A lone cysteine sits on a helix of the target, a TetR-family transcriptional regulator from Staphylococcaceae, in a binding site rich in arginine and lysine. The binder is an 83-residue minibinder with two helices joined by a loop. All structures and outcomes here are computed predictions of the interface, with no experiment behind them.

Target sequence: MDKEELYLDCRVIRTKRALNKSLLHFLKHERFSDINVSDISKHAGVTRSSFYNHYSSKGELLNSLMSMKHRELVYAYRKPLLRQHPFSFSRLPPSELHIFNHISHNADYYSTILKSDLSSMVETWMIESFKTINLEEVNVKDDNIQSDLLASYLAYAVVGLIKQWVEEDYKYDAEFMNEQLLALMKIPPHKTFHIKLHR

Starting binder: DDDDDDDDDEDEEERARLRKDLKDMLQIRKEMREEWALFMETFGKNADSKESKEFIRAAMKDYEAQIKEVNRLIRKLRKLLAQ

Predicted starting complex, target first:
């Protein structure tokens, strides 16, 4: 390999990682719709031409970044459901949950994305993904419960906890969040709290 | 004599470029190793199902390919800087 080919190979690797970091940097301060390729490129230390060698648009860069994190999140959600047959919340220890661990290990990404103008889109992706997994992996044995409604209910509940945790800047650690999710899922609401009566 | 001075400036610029590339690749390798360690911390335990094994295997293949390429570049950069 000659020196020019070596330089180009190093440049490809450096450029892709720098563009990811640059996009996240701008998303902390600006709406995605207001960010332009020139600013992303300048911050990453590359030309607009170099950007376009890798991505056709800022949207393609964003999708590339999000799809990787999305695959990991989907796997983290599905994994504990695969380990039990038949599945039961009562037999699932907190150590088998990985969603909050994954989010914690990627805290800057999730905080940036979920506090940006992209939050509604990402939340929809999470809900749809978790609902699909619930339809595939969770069996409903109660004839009075429609499976699609249960799948949706569980998906929204998990996404709701994720949103609150991120909004509160990860107030609790991931292990505590795993414990709380399981506690909420194991006990019917009427046994978990009492409605305050005002006289 | 002037040729020697011009060659020295170009060689020094080239060597500075190589040193920067080496520094960047070393930092990227460190980041990749840290990312992989966190991935395995999250997903590596209790991966007994077929689906879990396939997910881990695919991720490991991607990681190994990327780290191998970065190591190849580091090795070549060090060789050129040793000349």
């Amino acid at each position: 390999m000659d020196k020019e080919e070596l330089y180009l190979d190093c440049r490809v690797i450096r450029t892709k990682r720098a563009l990811n970091k640059s996009l996240l940097h701008f998303l902390k301060h600006e709406r995605f719709s207001d960010i332009n390729v020139s600013d992303i490129s300048k911050h990453a230390g590359v030309t607009r031409s170099s950007f376009y060698n890798h991505y056709s648009s800022k949207g393609e860069l964003l999708n590339s970044l999000m799809s990787m994190k999305h695959r990991e999140l989907v796997y983290a959600y599905r994994k504990p459901l695969l380990r039990q047959h038949p599945f039961s919340f009562s037999r699932l220890p907190p150590s088998e949950l990985h969603i909050f661990n994954h989010i914690s290990h990627n805290a800057d990404y999730y905080s940036t994305i979920l506090k940006s103008d992209l939050s509604s889109m990402v939340e929809t992706w999470m809900i749809e993904s978790f609902k699909t997994i619930n339809l595939e992996e969770v069996n409903v044995k109660d004839d009075n419960i429609q499976s699609d409604l249960l799948a949706s209910y569980l998906a929204y509940a998990v996404v709701g906890l994720i949103k609150q945790w991120v909004e509160e800047d990860y107030k609790y650690d991931a292990e505590f969040m795993n414990e709380q999710l399981l506690a909420l899922m194991k006990i019917p609401p009427h046994k978990t709290f009492h409605i305050k009566l005002h006289r | 004599d002037d040729d020697d001075d011009d060659d020295d400036d170009e060689d020094e610029e080239e060597r500075a470029r190589l040193r920067k590339d080496l520094k960047d690749m070393l930092q990227i390798r460190k980041e990749m190793r840290e990312e992989w360690a966190l991935f395995m911390e999250t997903f590596g335990k209790n991966a007994d199902s077929k689906e879990s094994k396939e997910f881990i295997r695919a991720a490991m293949k991607d990681y190994e390919a990327q780290i191998k390429e970065v190591n190849r570049l580091i090795r070549k950069l060090r060789k050129l800087l040793a000349q």

Each candidate modifies the best design so far. Replaced residues are the binder's, and the partners they touch are the target's.

## Candidate 1

Q: Does E31->H/F43->W/E51->I weaken or strengthen predicted association? E31 forms salt bridges with target R17 and K21, F43 nestles among E72, Y75, A76 and H102, and E51 touches L82.

A: It weakens it. W43 trades E72 for H98 and I51 adds R78, but H31 loses both salt bridges, a likely cost.

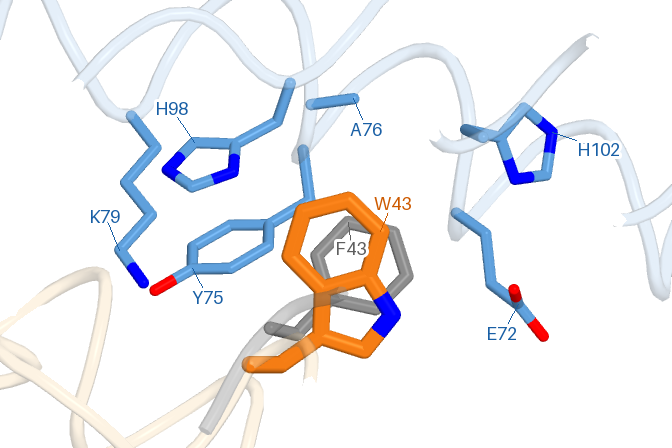
F43->W near target E72, Y75, H98 and H102, with the old side chain gray, the new orange and target residues blue. In every panel, a dashed line is a polar contact in that particular model; the discussion ignores those that don't recur across predictions.

## Candidate 2

Q: Is binding predicted to improve with V70->K/L77->V? V70 grazes target I13, and L77 rests on L6.

A: No, it is far worse. The binder cannot be placed reliably, so contacts offer no explanation.

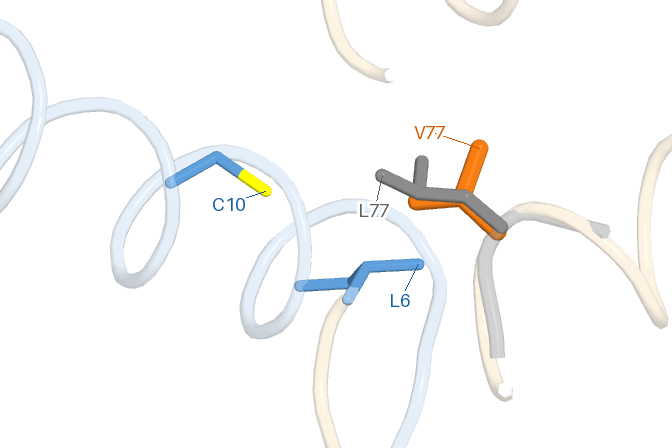
L77->V, overlaid on the earlier pose, near target L6 and C10.

## Candidate 3

Q: Which word describes the predicted effect of E51->V/F55->Y/L77->M? E51 touches target L82, F55 lies against E72 and Y75, and L77 meets L6.

A: Decline. V51 keeps L82 and M77 adds C10, but Y55 loses E72, perhaps because its hydroxyl fits poorly.

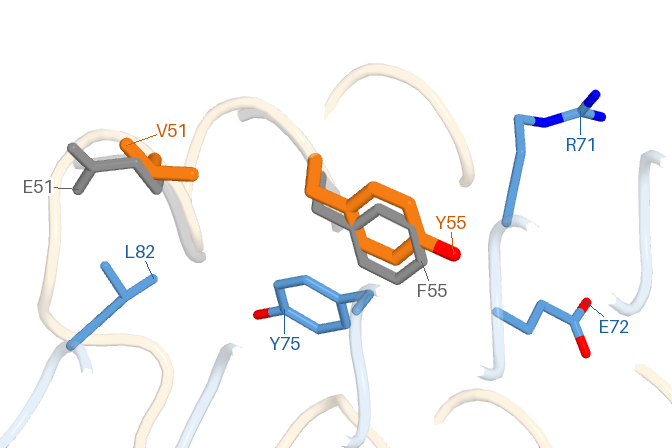
F55->Y and E51->V near target E72, Y75 and L82.

## Candidate 4

Q: Does S49->R/K76->E weaken or strengthen modelled association? Loop residue S49 skims target L82, and K76 touches M1 and L6.

A: It does neither. R49 hydrogen-bonds to L82's backbone, while E76 loses M1 and binder D48 loses its bridge to R83. These may cancel, and the starting design stays.

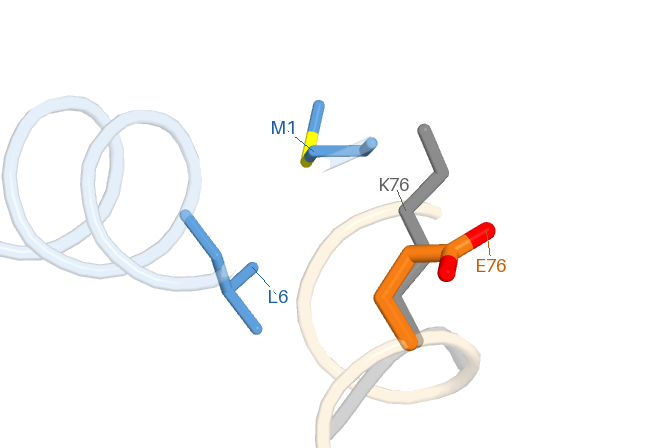
K76->E near target M1 and L6.

## Candidate 5

Q: Is binding predicted to improve with E41->D/E69->Q? E41 touches target H105, and E69, on the second helix, sits near the likewise negative D9.

A: Yes, and both replacements carry forward. D41 hydrogen-bonds to H105, Q69 lies against I13, and binder L18 gains Y7. Relief of charge repulsion plausibly helps, though neither replacement is tested alone.

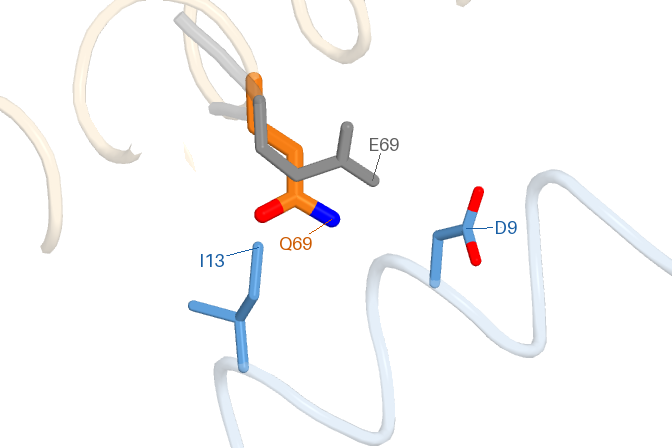
E69->Q near target D9 and I13.

## Candidate 6

Q: What is the predicted consequence of R17->L/L38->Y? Binder R17 leans on target Y7, and L38 on H105.

A: Decline. Y38 hydrogen-bonds to the backbone of N101 and H102, but L17 nearly leaves Y7. Binder E31 and E35 each lose a salt bridge, which may outweigh the gains.

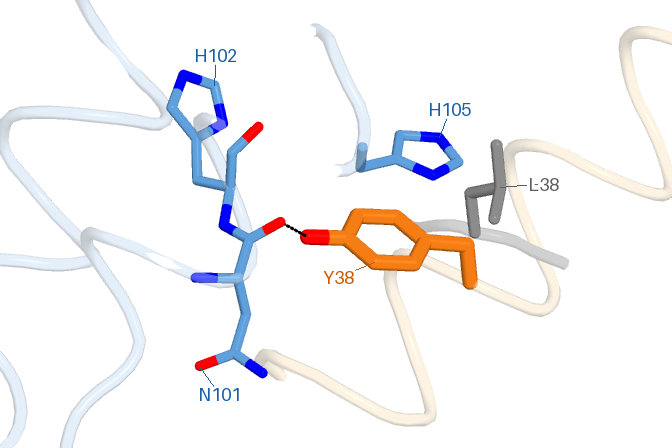
L38->Y near target N101, H102 and H105.

## Candidate 7

Q: Does D24->E/F43->Y weaken or strengthen predicted association? D24 packs and pairs with target R14, and F43 sits against E72, Y75 and A76.

A: It weakens it greatly. E24 keeps only the salt bridge, and Y43 adds hydrogen bonds to H102 and E72's backbone. Binder D41 and T42 lose histidine contacts, so the hydroxyl may unsettle its neighbours.

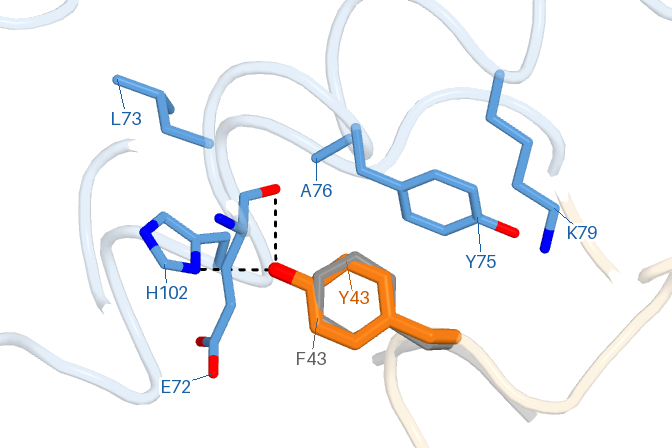
F43->Y near target E72, Y75, A76 and H102.

## Candidate 8

Q: Is better binding expected with L38->Y/S52->G/F55->M? L38 touches target H105, S52 hydrogen-bonds to Y75, and F55 covers E72 and Y75.

A: No, far worse. Y38 bonds to H102's backbone, but G52 holds nothing steadily and M55 keeps only Y75. A looser grip around Y75 may contribute, and glycine tends to destabilize helices.

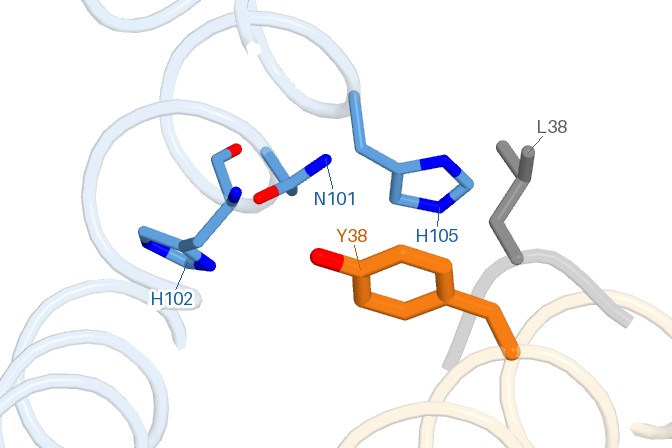
L38->Y beside target N101, H102 and H105.

## Candidate 9

Q: Which word describes the predicted effect of D21->Y/E31->Y/N46->H? D21 pairs with target R14, E31 with R17 and K21, and N46 hydrogen-bonds to R83 and E96.

A: Decline, a large one. Y21 finds Y7 and R11, but Y31 and H46 hardly reach the target. Losing the polar anchors at 31 and 46 probably matters.

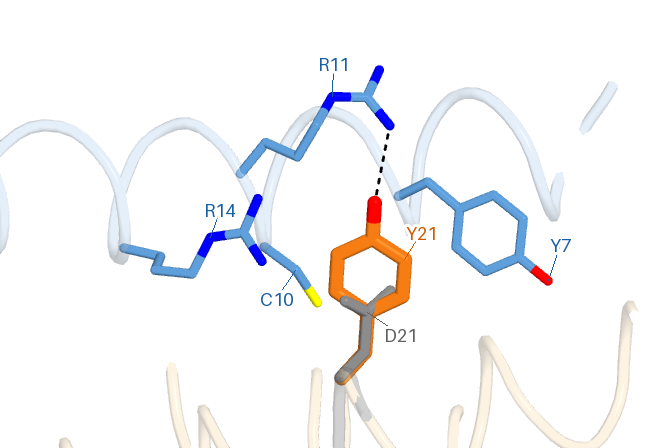
D21->Y near target Y7, C10, R11 and R14.

## Candidate 10

Q: Does E14->Q/I28->V/A47->S weaken or strengthen modelled association? E14 pairs with target K3, I28 spans I13, R14 and R17, and A47 grazes K79.

A: It weakens it. S47 stays peripheral, neutral Q14 loses the salt bridge, and shorter V28 misses R14. Either loss could be responsible.

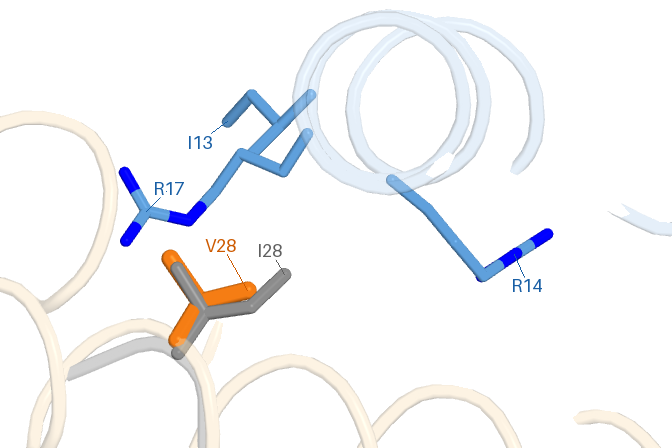
I28->V near target I13, R14 and R17.

## Candidate 11

Q: Is binding predicted to improve with R17->L/L18->H? Both first-helix residues rest on target Y7.

A: No, it is worse. Neither new side chain keeps a lasting contact, suggesting that covering Y7's ring is useful.

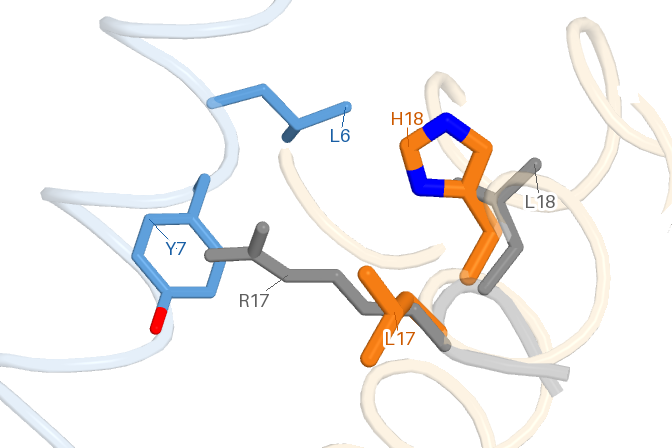
R17->L and L18->H near target L6 and Y7.

## Candidate 12

Q: What is the predicted consequence of L18->I/N46->Q/F55->Y? L18 touches target Y7, N46 bonds to R83 and E96, and F55 covers E72 and Y75.

A: Decline. I18 keeps Y7, but Q46 disengages and Y55 again loses E72. The loop's hydrogen bonds may depend on asparagine's shorter reach.

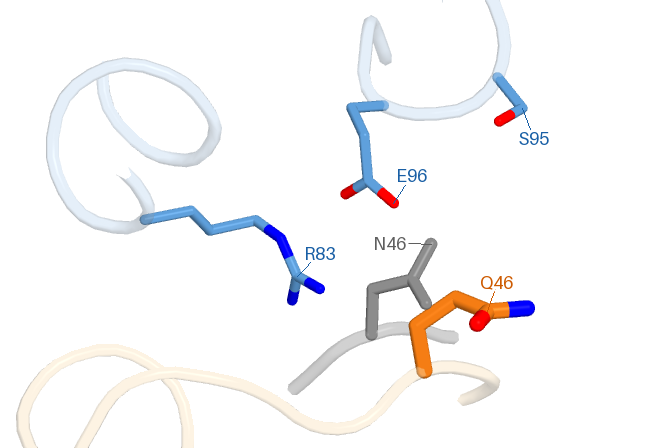
N46->Q near target R83, S95 and E96.

## Candidate 13

Q: Does D24->E/D48->E/K76->Y weaken or strengthen predicted association? D24 pairs with target R14, D48 with R83, and K76 touches M1 and L6.

A: It weakens it. E24 keeps its contacts and Y76 adds a bond to M1's backbone, but E48 loses its salt bridge. Length may matter here as well as charge.

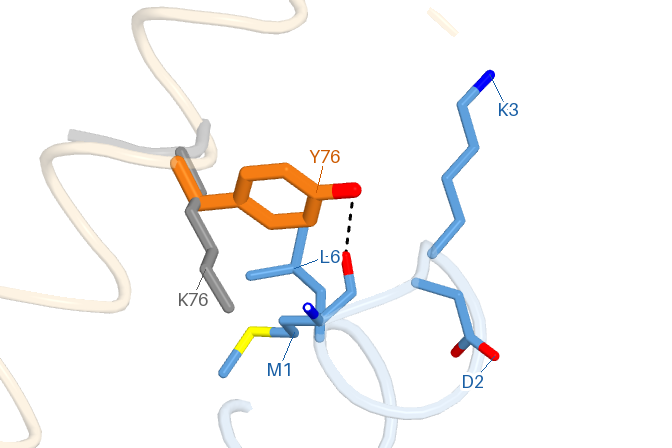
K76->Y near target M1 and L6.

## Candidate 14

Q: Is better binding expected with L38->K/S49->L/S52->E? L38 touches target H105, S49 has no stable partner, and S52 hydrogen-bonds to Y75.

A: Yes, and all three carry forward. K38 keeps H105, L49 lies on L82 and R83, and E52 rests on Y75 while bridging K79 and R83. An acid plausibly suits this basic patch, though the credit cannot be divided.

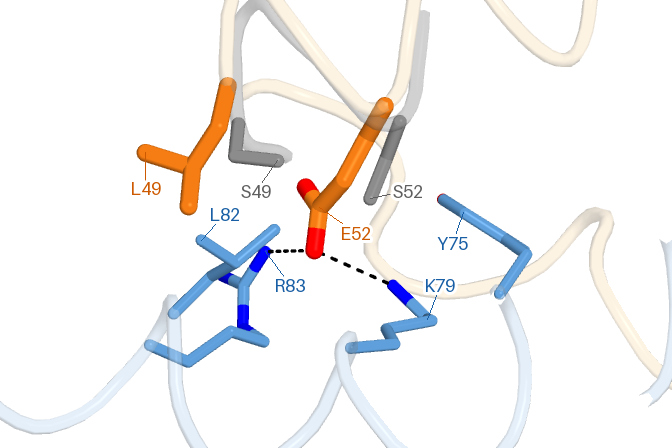
S52->E and S49->L near target Y75, K79, L82 and R83.

## Candidate 15

Q: Which word describes the predicted effect of E14->T/M32->W/F55->E? E14 pairs with target K3, M32 skims R17, and F55 covers E72 and Y75.

A: Decline. W32 gains I13 and E55 bridges to R78, but these apparently fail to offset losses that include the K3 salt bridge and the aromatic packing against E72.

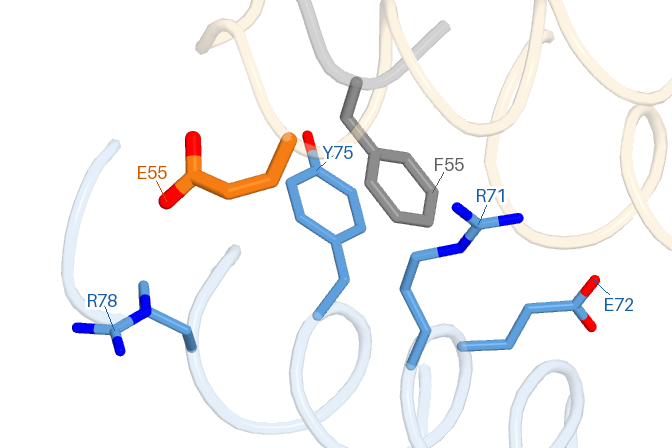
F55->E near target E72, Y75 and R78.

## Candidate 16

Q: Does R17->L/D21->L weaken or strengthen modelled association? Binder R17 touches target Y7, while D21 touches C10 and pairs with R14.

A: It does neither, and is not kept. Both leucines meet Y7, and L21 retains C10. Nonpolar packing may compensate for the lost salt bridge.

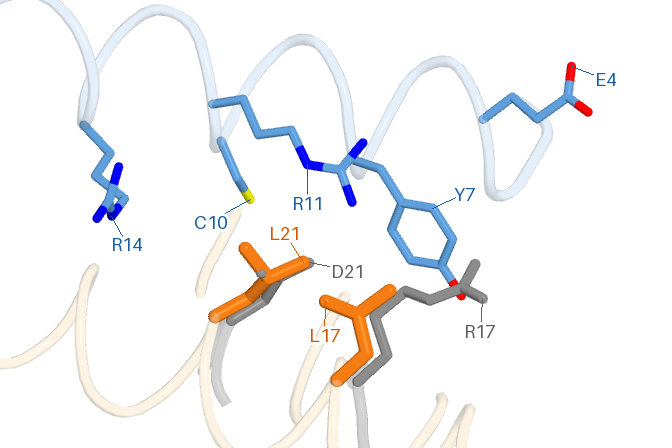
D21->L and R17->L near target Y7, C10 and R14.

## Candidate 17

Q: Is binding predicted to improve with L18->E/A47->E/L49->K? L18 touches target Y7, A47 grazes K79, and L49 lies on L82 and R83.

A: No, it is about the same, and nothing carries forward. E18 keeps Y7 and adds a hydrogen bond to it, perhaps balancing the contact that E47 and K49 give up.

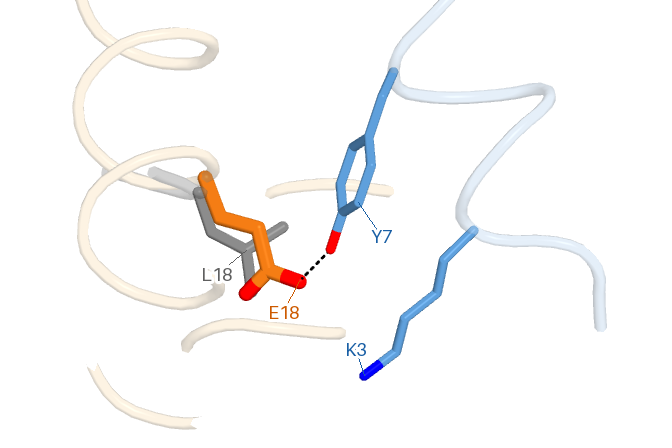
L18->E near target K3 and Y7.

## Candidate 18

Q: What is the predicted consequence of E31->F/F55->V/L73->M? E31 bridges target R17 and K21, F55 covers E72 and Y75, and L73 touches L6, D9 and C10.

A: Decline, a steep one. M73 adds I13, but F31 merely leans on R17 and V55 keeps only Y75. The missing salt bridges and smaller side chain at 55 are likely causes.

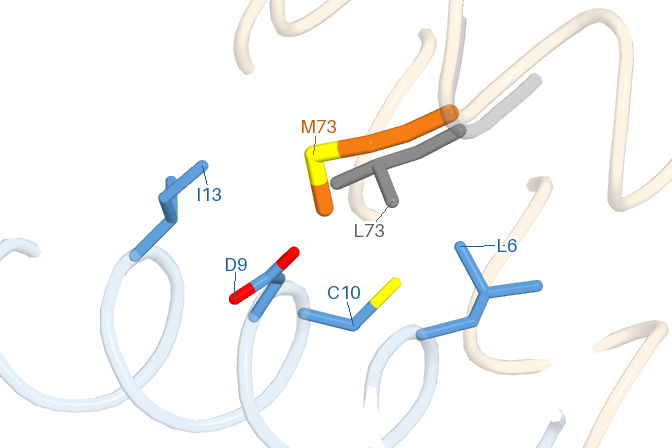
L73->M near target L6, D9, C10 and I13.

## The best design

Candidate 14 is best overall, carrying L38->K/E41->D/S49->L/S52->E/E69->Q. Its interface is confidently predicted and ranks far above the starting design's.

Final binder: DDDDDDDDDEDEEERARLRKDLKDMLQIRKEMREEWAKFMDTFGKNADLKEEKEFIRAAMKDYEAQIKQVNRLIRKLRKLLAQ

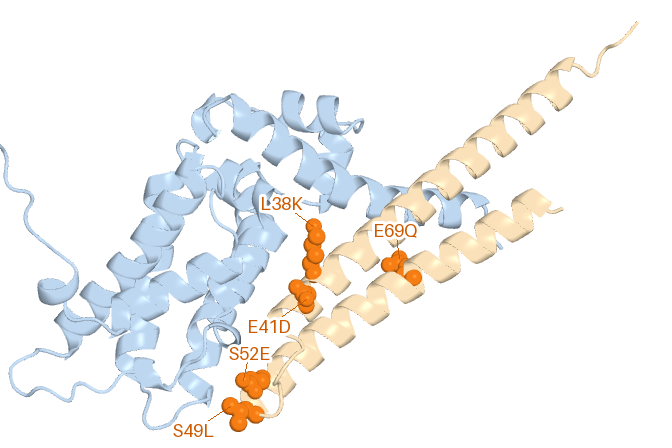
The final complex, with the target pale blue, the binder pale orange and side chains that differ from the start as orange spheres.

## What this target wants

Replacements always come in groups here, so single-position preferences are inferences. The predictions favor binder acids facing the target's bases: E14 at K3, D24 at R14, E31 at R17 and K21, D48 at R83, and E52 at K79 and R83. Near the target's acidic D9, they favor neutral Q69.

For packing, they favor binder F43 and F55 around target E72 and Y75, I28 against I13 and R14, leucines 73 and 77 on L6, and some cover for Y7. Short polar side chains suit binder positions 41 and 46, hydrogen-bonding to target H105 and E96 respectively. Binder positions 18, 21 and 49 appear to allow some variety.

The predictions disfavor designs that put a ring at 31, replace either phenylalanine, lengthen D24, N46 or D48, or place glycine at 52, even when new contacts appear alongside.